The target was the Metanogen output domain-containing protein from Methanococcales, possibly a single domain of it: MVVDSYKKLVEDRHLKNLHIVLTSLMAELSKIGILNQGTTNVVGEGVGKKVARCIKDIHPDIPNDEKELIKFLIKFCDMCDDYIVEDEIIGIKSDKCRYCPKQIGEAEIPGSACPIPSMIVSMLNELNGKKTHKIHLINGKILMKKDGYCWFKIK

The starting design was a 93-residue minibinder: GINKEKLKKLLLKFSFQVDGLSPEEFKKFMEENQGELFKLMEDFAIEEMKKGKTLEEVIEEIQVLHQLNFGEKYPEAYQELISDFAKKFKKEN

A model of the two together, with the target as the first chain:
């Protein structure tokens, strides 16, 4: 029997109240048929643009280095405490990710409905005017789950 | 570009229409809509290659757009479709 304690889940992932609201909102939107993989991507892109515009207004001193900017964005959005940023590859610890709706709200959004790659790309493009960032494939996939991390590539 | 946005909109529209389909039903749907899809993919490819991208780079972008909308539900089906597009595009261009 798997123990389904919300208290343990919240404590293990270090979820804040807004993370619980966010993931529950995503799960409920999925239940009524509004949210699928495609709309999750579009929403992620839109959210990223809005967050980046907010960052421009409240943070005059964002990192110039792309690697440090990505780390700043993960921290600003409070996505996860355990992440890897190496060159063009980003890893977010799968069982510690605060944006994943699994085990919150009793719903799992089907497929790879993860907004993080789209959010990060759109934030980078709003904040770093020197180049256009794009999502690339790792072994033929946008998001690769391996060794306990969700991996994606942005160049 | 304008053709990338048109392709994105079509794929998003398709993502709702294929929701809940079996792999076989998804393949049939994509085959029935292949003409419209290939036309937009061709327009997108021509536009991006004029900017200096290789066909290989364009094909990767098309694959990313499909995965962003369909995820891993039907990877073999749309990967075959994209491969067929690449072959036809080379012959015609």
């Amino acid at each position: 029997m798997v123990v389904d304690s919300y208290k343990k889940l919240v404590e293990d992932r270090h979820l804040k109240n807004l993370h619980i609201v966010l993931t529950s909102l995503m799960a409920e939107l999925s239940k009524i048929g509004i949210l699928n993989q495609g709309t999750t991507n579009v929403v992620g892109e839109g959210v990223g643009k809005k967050v980046a515009r907010c960052i421009k207004d409240i943070h005059p001193d964002i990192p110039n280095d792309e690697k440090e900017l990505i780390k700043f964005l993960i921290k600003f959005c409070d996505m996860c405490d355990d992440y890897i940023v190496e060159d063009e590859i980003i890893g977010i610890k799968s069982d510690k990710c605060r944006y994943c709706p699994k085990q919150i709200g009793e719903a799992e959004i089907p497929g790879s409905a993860c907004p993080i790659p789209s959010m990060i790309v759109s934030m980078l493009n709003e904040l770093n005017g020197k180049k256009t960032h794009k999502i690339h494939l790792i072994n033929g996939k946008i998001l690769m789950k391996k060794d306990g991390y969700c991996w994606f590539k942005i160049k | 570009g304008i053709n990338k946005e048109k392709l994105k909109k079509l794929l998003l529209k398709f993502s709702f229409q294929v929701d809940g389909l079996s792999p076989e039903e998804f393949k049939k749907f994509m085959e029935e809509n292949q003409g419209e899809l290939f036309k937009l993919m061709e327009d997108f490819a021509i536009e991006e290659m004029k900017k200096g991208k290789t066909l290989e780079e364009v094909i990767e972008e098309i694959q990313v757009l499909h995965q962003l909308n369909f995820g891993e539900k039907y990877p073999e089906a749309y990967q075959e479709l994209i491969s067929d597009f690449a072959k036809k595009f080379k012959k015609e261009n």

The site had two parts. Binder helix 1 lay against a mostly helical stretch of the target from N36 to E45. Binder helix 3 reached that stretch too, but ran mainly along a target loop from K134 to I142, which mixed lysines with hydrophobic side chains. All structures and binding outcomes described here were computed, and none was measured.

The first step, V64→M in binder helix 3, greatly reduced predicted binding. Valine had rested against target I135 and L137, whereas the methionine variant could not be placed on the target with confidence. A longer side chain probably did not fit where the helix ran close to the loop.

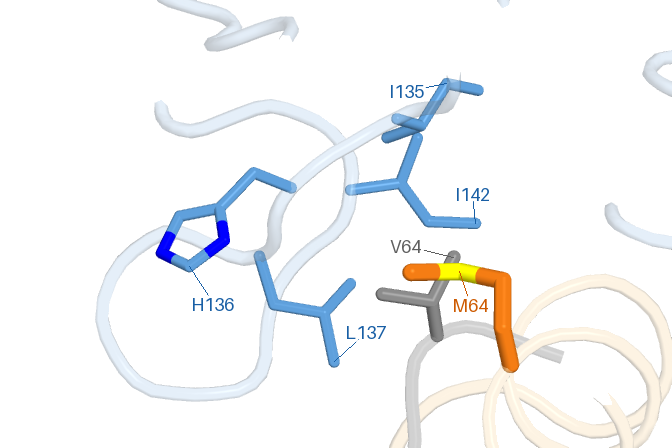
Binder V64→M with target I135, H136, L137 and I142, showing the old side chain in gray, the new one in orange and the target residues in blue. Here and below, any dashes link polar atoms that lie close in one sampled model; some don't hold up in repeat predictions, and the text doesn't count them.

E61→Q, also in helix 3, scored far below the starting design. The glutamate had formed a salt bridge with target K134, and without it no reliable complex emerged. Glutamine kept nearly the same shape, so the missing negative charge was the likely cause.

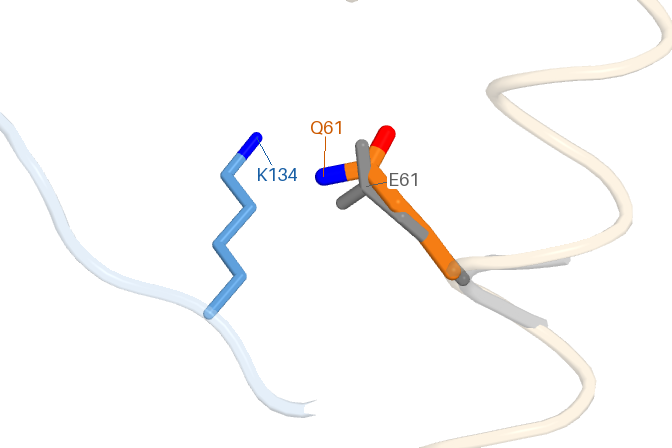
Binder E61→Q beside target K134, with the variant laid onto the earlier design's pose.

K53→E, in a binder loop, greatly improved predicted binding. The lysine had sat near the like charge of target K134, and glutamate made a salt bridge there, plausibly turning repulsion into attraction. Elsewhere, binder F16 gained contact with target N36, while binder E72 stopped packing against target K141. This variant became the working design.

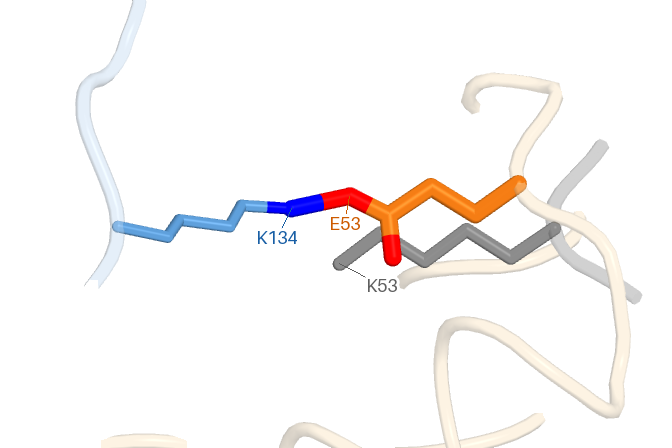
Binder K53→E beside target K134.

The predicted effect of E60→S in helix 3 was negative. Glutamate had lain along target H136 and L137, hydrogen bonding to the histidine and to the leucine's backbone. Serine, apparently too short, kept no lasting contact. New packing of binder F16 on target I34 and binder E72 on target K141 did not make up the difference.

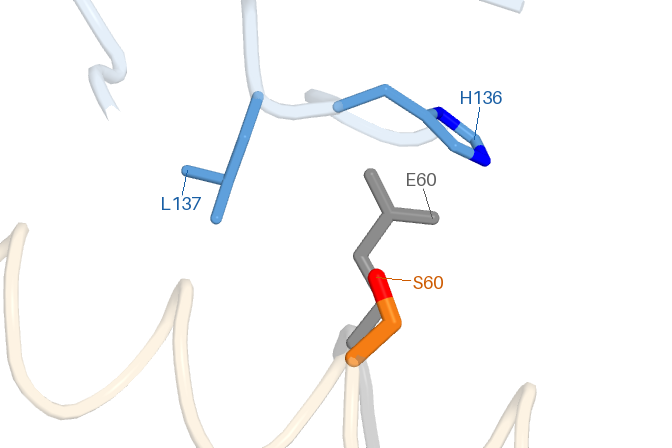
Binder E60→S with target H136 and L137.

E48→D in helix 2 was predicted to be harmful. In the working design, E48 had also formed a salt bridge with target K134, but aspartate made no stable contact. Since the charge was the same, the loss of one methylene's reach was the simplest explanation.

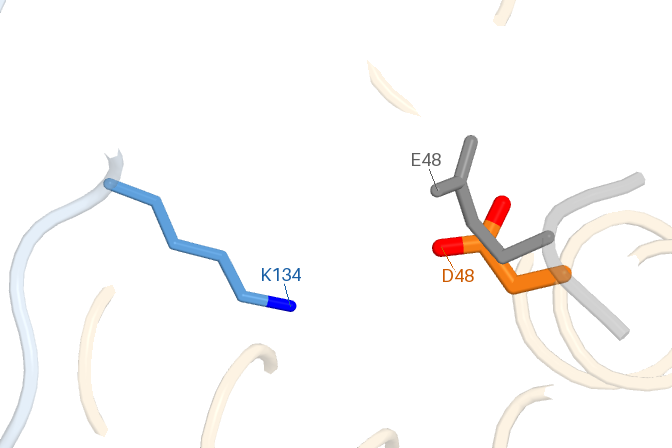
Binder E48→D near target K134.

With G71→T, in the loop after helix 3, predicted binding fell sharply. Glycine had only grazed target Q37, yet the variant had no dependable binding mode. So light a contact did not explain the loss, though the loop may have needed glycine's small size or its backbone freedom.

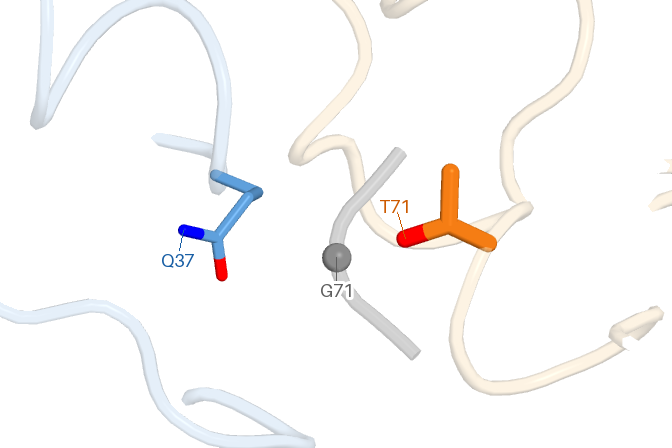
Binder G71→T near target Q37, with the variant superimposed on the earlier design's pose.

L68→Q in helix 3 scored above the working design and was carried forward. Leucine had packed against target N41 and I142, with a backbone hydrogen bond to N41. Glutamine kept the packing and hydrogen bonded to N41 through its side chain. An amide on a nonpolar stem seemed to suit a spot flanked by polar and hydrophobic neighbors.

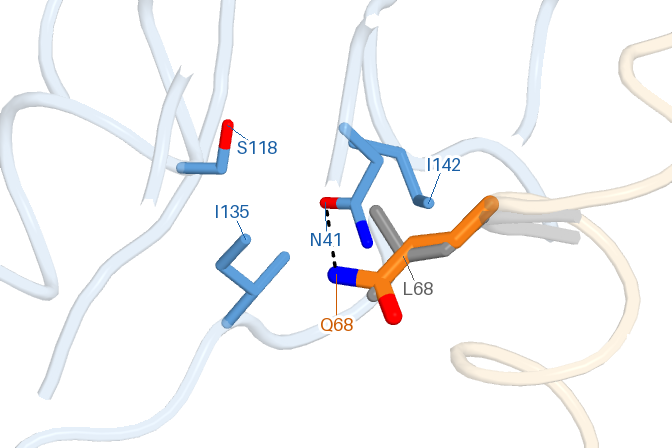
Binder L68→Q among target N41, S118, I135 and I142.

At the adjacent position, N69→Q had a strongly negative predicted effect. Both amides brushed target Q37 and G38, so the local contacts offered little explanation. However, binder S15 lost its hydrogen bond to target N36, suggesting that the extra length disturbed the seating of helix 1.

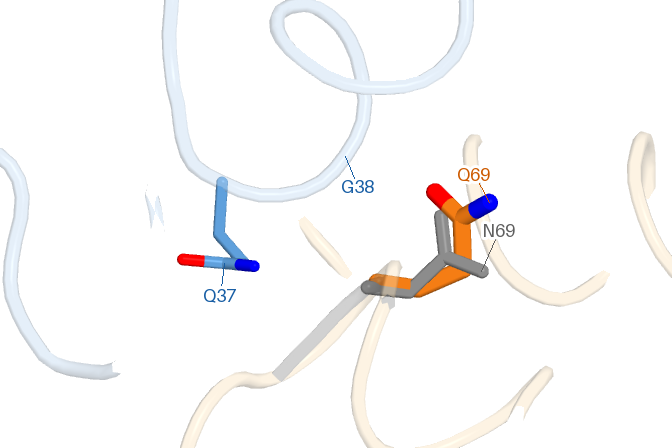
Binder N69→Q with target Q37 and G38.

E53→K, which restored the original loop residue, reduced predicted binding by a wide margin. The salt bridge to target K134 was removed, and the binder's placement became uncertain. This reversal, made with Q68 present, supported the view that the charge at binder position 53 mattered.

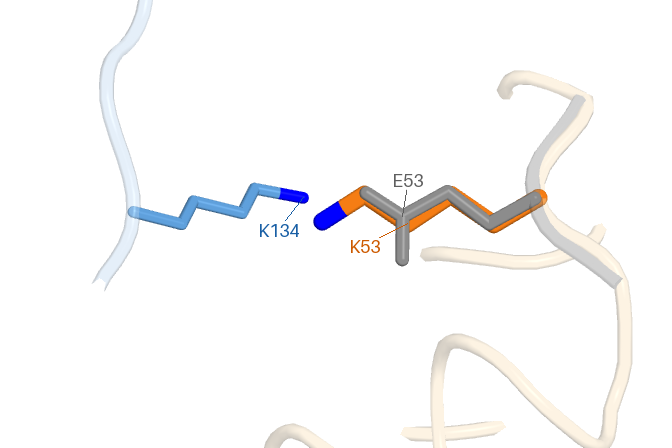
Binder E53→K beside target K134, with the variant overlaid on the earlier design's pose.

K8→E in helix 1 scored below the working design. Lysine had formed a salt bridge with target E45, and the edit left an acid facing an acid. Charge matching appeared to be local: this end of the site favored a positive partner, while the area around target K134 favored negative ones.

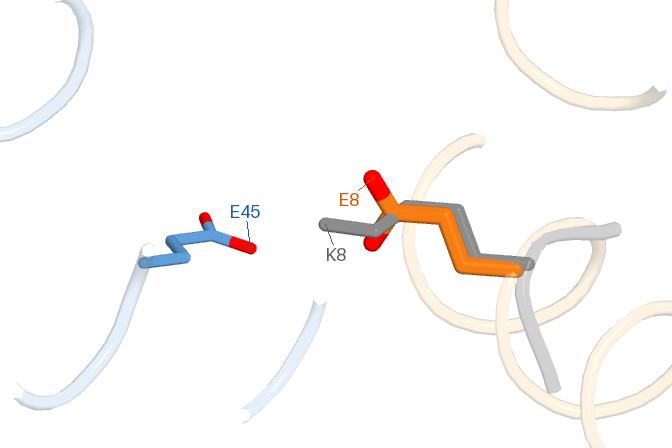
Binder K8→E opposite target E45.

The next step combined L12→V and S15→D in helix 1 with Q67→W in helix 3, and was predicted to be very harmful. Leucine had covered target G38 and T39, whereas valine only skimmed V42. Aspartate kept the hydrogen bond that serine had made to target N36. Glutamine had bonded to the backbone of target G140 and I142 and packed against K141 and I142, but tryptophan held no persistent contact. Binder Q68 also lost its hydrogen bond to target N41. The losses at positions 12 and 67 were plausible causes, although no edit was tested alone.

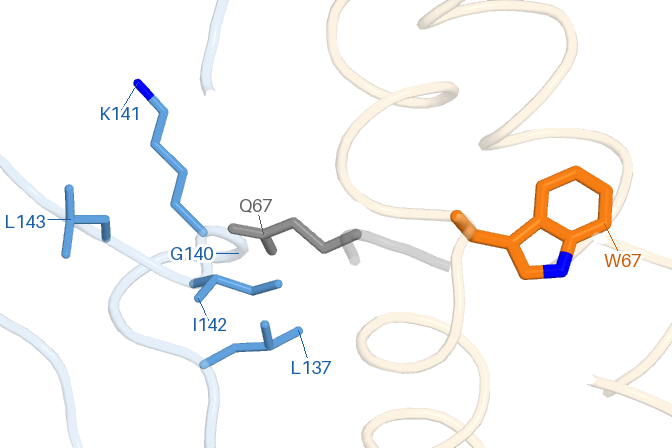
Binder Q67→W with target L137, G140, K141, I142 and L143.

Predicted binding was much reduced by Q63→G in helix 3. Glutamine had leaned on target L137, and glycine had no side chain to replace that contact. Binder Q68 gained a hydrogen bond from its backbone to that of target G38, which did not compensate. Besides uncovering the leucine, glycine may have destabilized the helix that carried most of the interface.

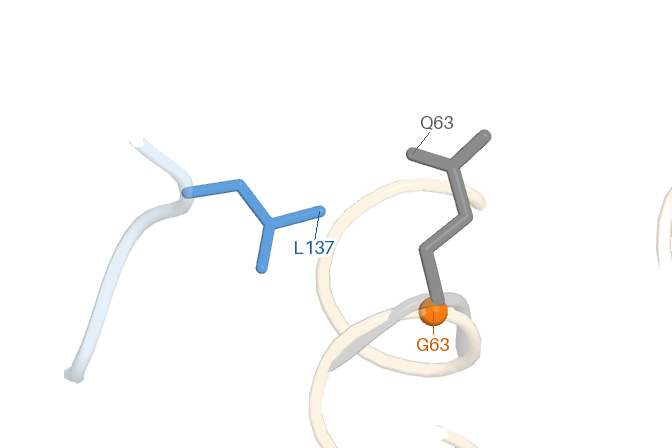
Binder Q63→G beside target L137.

F16→Y in helix 1 had a negative predicted effect. Phenylalanine had lain against target N36 and T39. Tyrosine kept the T39 contact and added a hydrogen bond to the backbone of target I34, but gave up the packing on N36. Accommodating the hydroxyl may have cost more than the new bond returned.

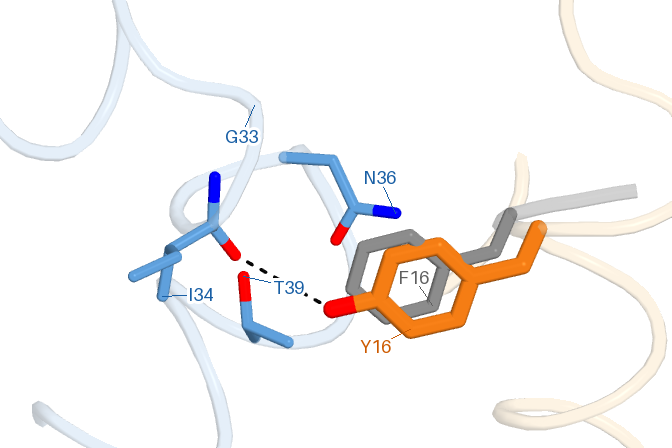
Binder F16→Y with target G33, I34, N36 and T39.

F16→S, at the same position, scored below the working design. Serine retained none of the ring's packing on target N36 and T39, and binder S15 lost its hydrogen bond to N36. Taken with the tyrosine result, this suggested that the position needed a bulky, nonpolar side chain seated against N36.

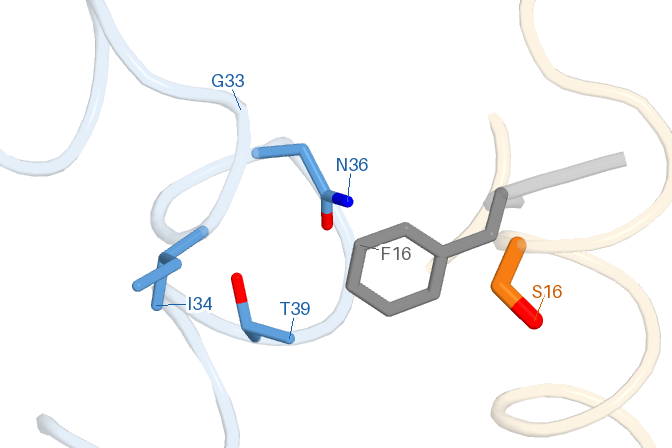
Binder F16→S with target G33, I34, N36 and T39.

E61→R in helix 3 was predicted to be severely harmful. It replaced a salt bridge partner of target K134 with a positive charge, and no convincing bound arrangement was found. Neutralizing and reversing this charge had now both caused large losses, which pointed to a need for the acid itself.

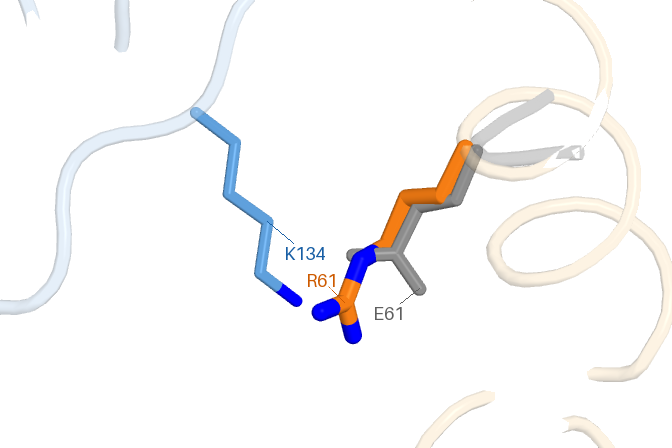
Binder E61→R beside target K134, with the variant laid onto the earlier design's pose.

S22→T in a loop, together with P75→M and Q79→R in helix 4, improved predicted binding, and all three edits entered the working design. Positions 22 and 79 made no sustained contact with the target before or after. Proline had made none either, while methionine lightly touched target G140 and K141. These contacts hardly explained the gain. Replacing proline might have changed how helix 4 sat, but no single edit could be credited.

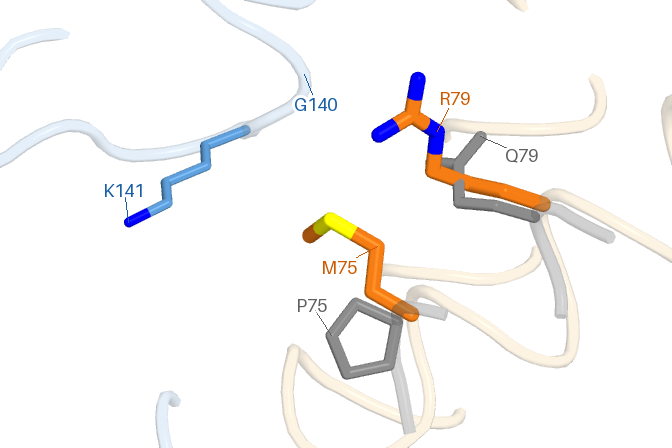
Binder P75→M and Q79→R with target G140 and K141.

E48→G in helix 2, with Q68→H and F70→R in helix 3, scored far below the new working design. Binder Q68 had hydrogen bonded to target N41 and packed against N41 and I142, while E48 and F70 had only marginal contact with target K134 and Q37, respectively. The variant could not be positioned reliably. A poorly fitting histidine, a helix loosened by glycine or a more positive surface could each have contributed.

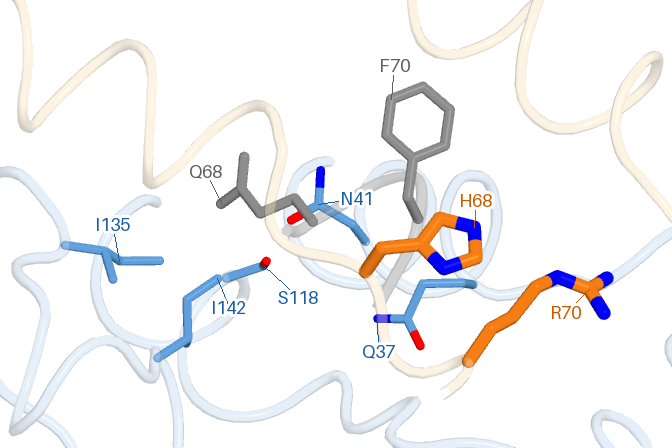
Binder Q68→H and F70→R with target Q37, N41, S118, I135 and I142, the variant superimposed on the earlier design's pose.

Combining K8→E in helix 1, E72→Q in the loop after helix 3 and M75→R in helix 4 greatly reduced predicted binding. Binder K8 had paired with target E45, and binder E72 had packed against target S112 and K141, forming a salt bridge with the lysine. Binder M75 had just reached target G140 and K141. The variant gave no trustworthy complex. K8→E had been less damaging alone, in an earlier working design, so removing an acid and adding an arginine near target K141 probably added to the harm.

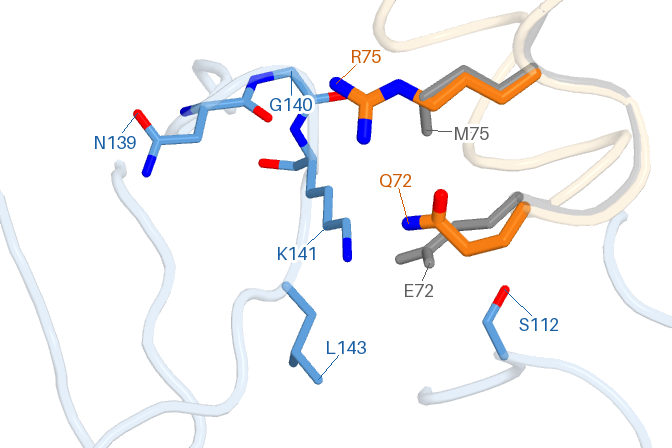
Binder E72→Q and M75→R with target S112, N139, G140, K141 and L143, the variant overlaid on the earlier design's pose.

The best design overall carried S22→T, K53→E, L68→Q, P75→M and Q79→R. It scored far above the starting design, and its interface was predicted with confidence. Its sequence was: GINKEKLKKLLLKFSFQVDGLTPEEFKKFMEENQGELFKLMEDFAIEEMKKGETLEEVIEEIQVLHQQNFGEKYMEAYRELISDFAKKFKKEN

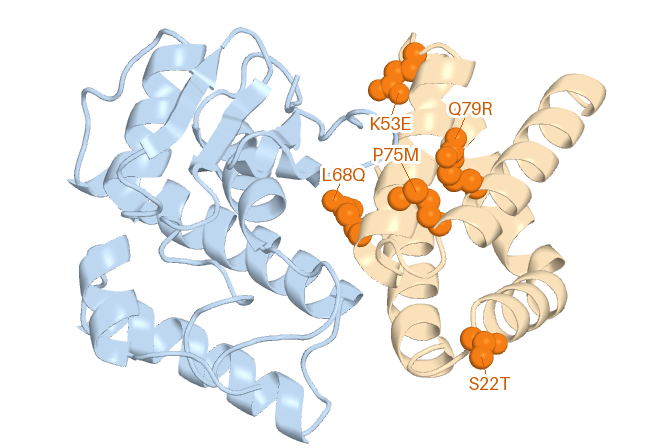
The whole final complex, with the target in pale blue, the binder in pale orange and the side chains that differ from the start as orange spheres.

Against this target, the predictions favored acids around target K134, with glutamate at binder positions 53 and 61, and glutamate over aspartate at 48. They favored lysine at binder position 8, opposite target E45. Binder E72 paired with target K141, though it was never edited alone.

Along the target loop, the preferred helix 3 had a compact valine at 64 and long polar side chains that could also pack: E60 and Q63 against target L137, and Q68 between target N41 and I142. Binder Q67 hydrogen bonded to the loop's backbone. On helix 1, L12 and F16 supplied nonpolar packing around target T39, and S15 bonded to target N36. The evidence for positions 12, 15 and 67 came only from their contacts and a combined step.

The predictions argued against like charges facing target K134 or E45, shorter side chains at binder positions 16, 48, 60 and 63, larger ones at 64, 69 and 71, and a hydroxyl on the ring at 16. They favored a binder that matched the target's charges locally, with side chains just long enough to reach their partners.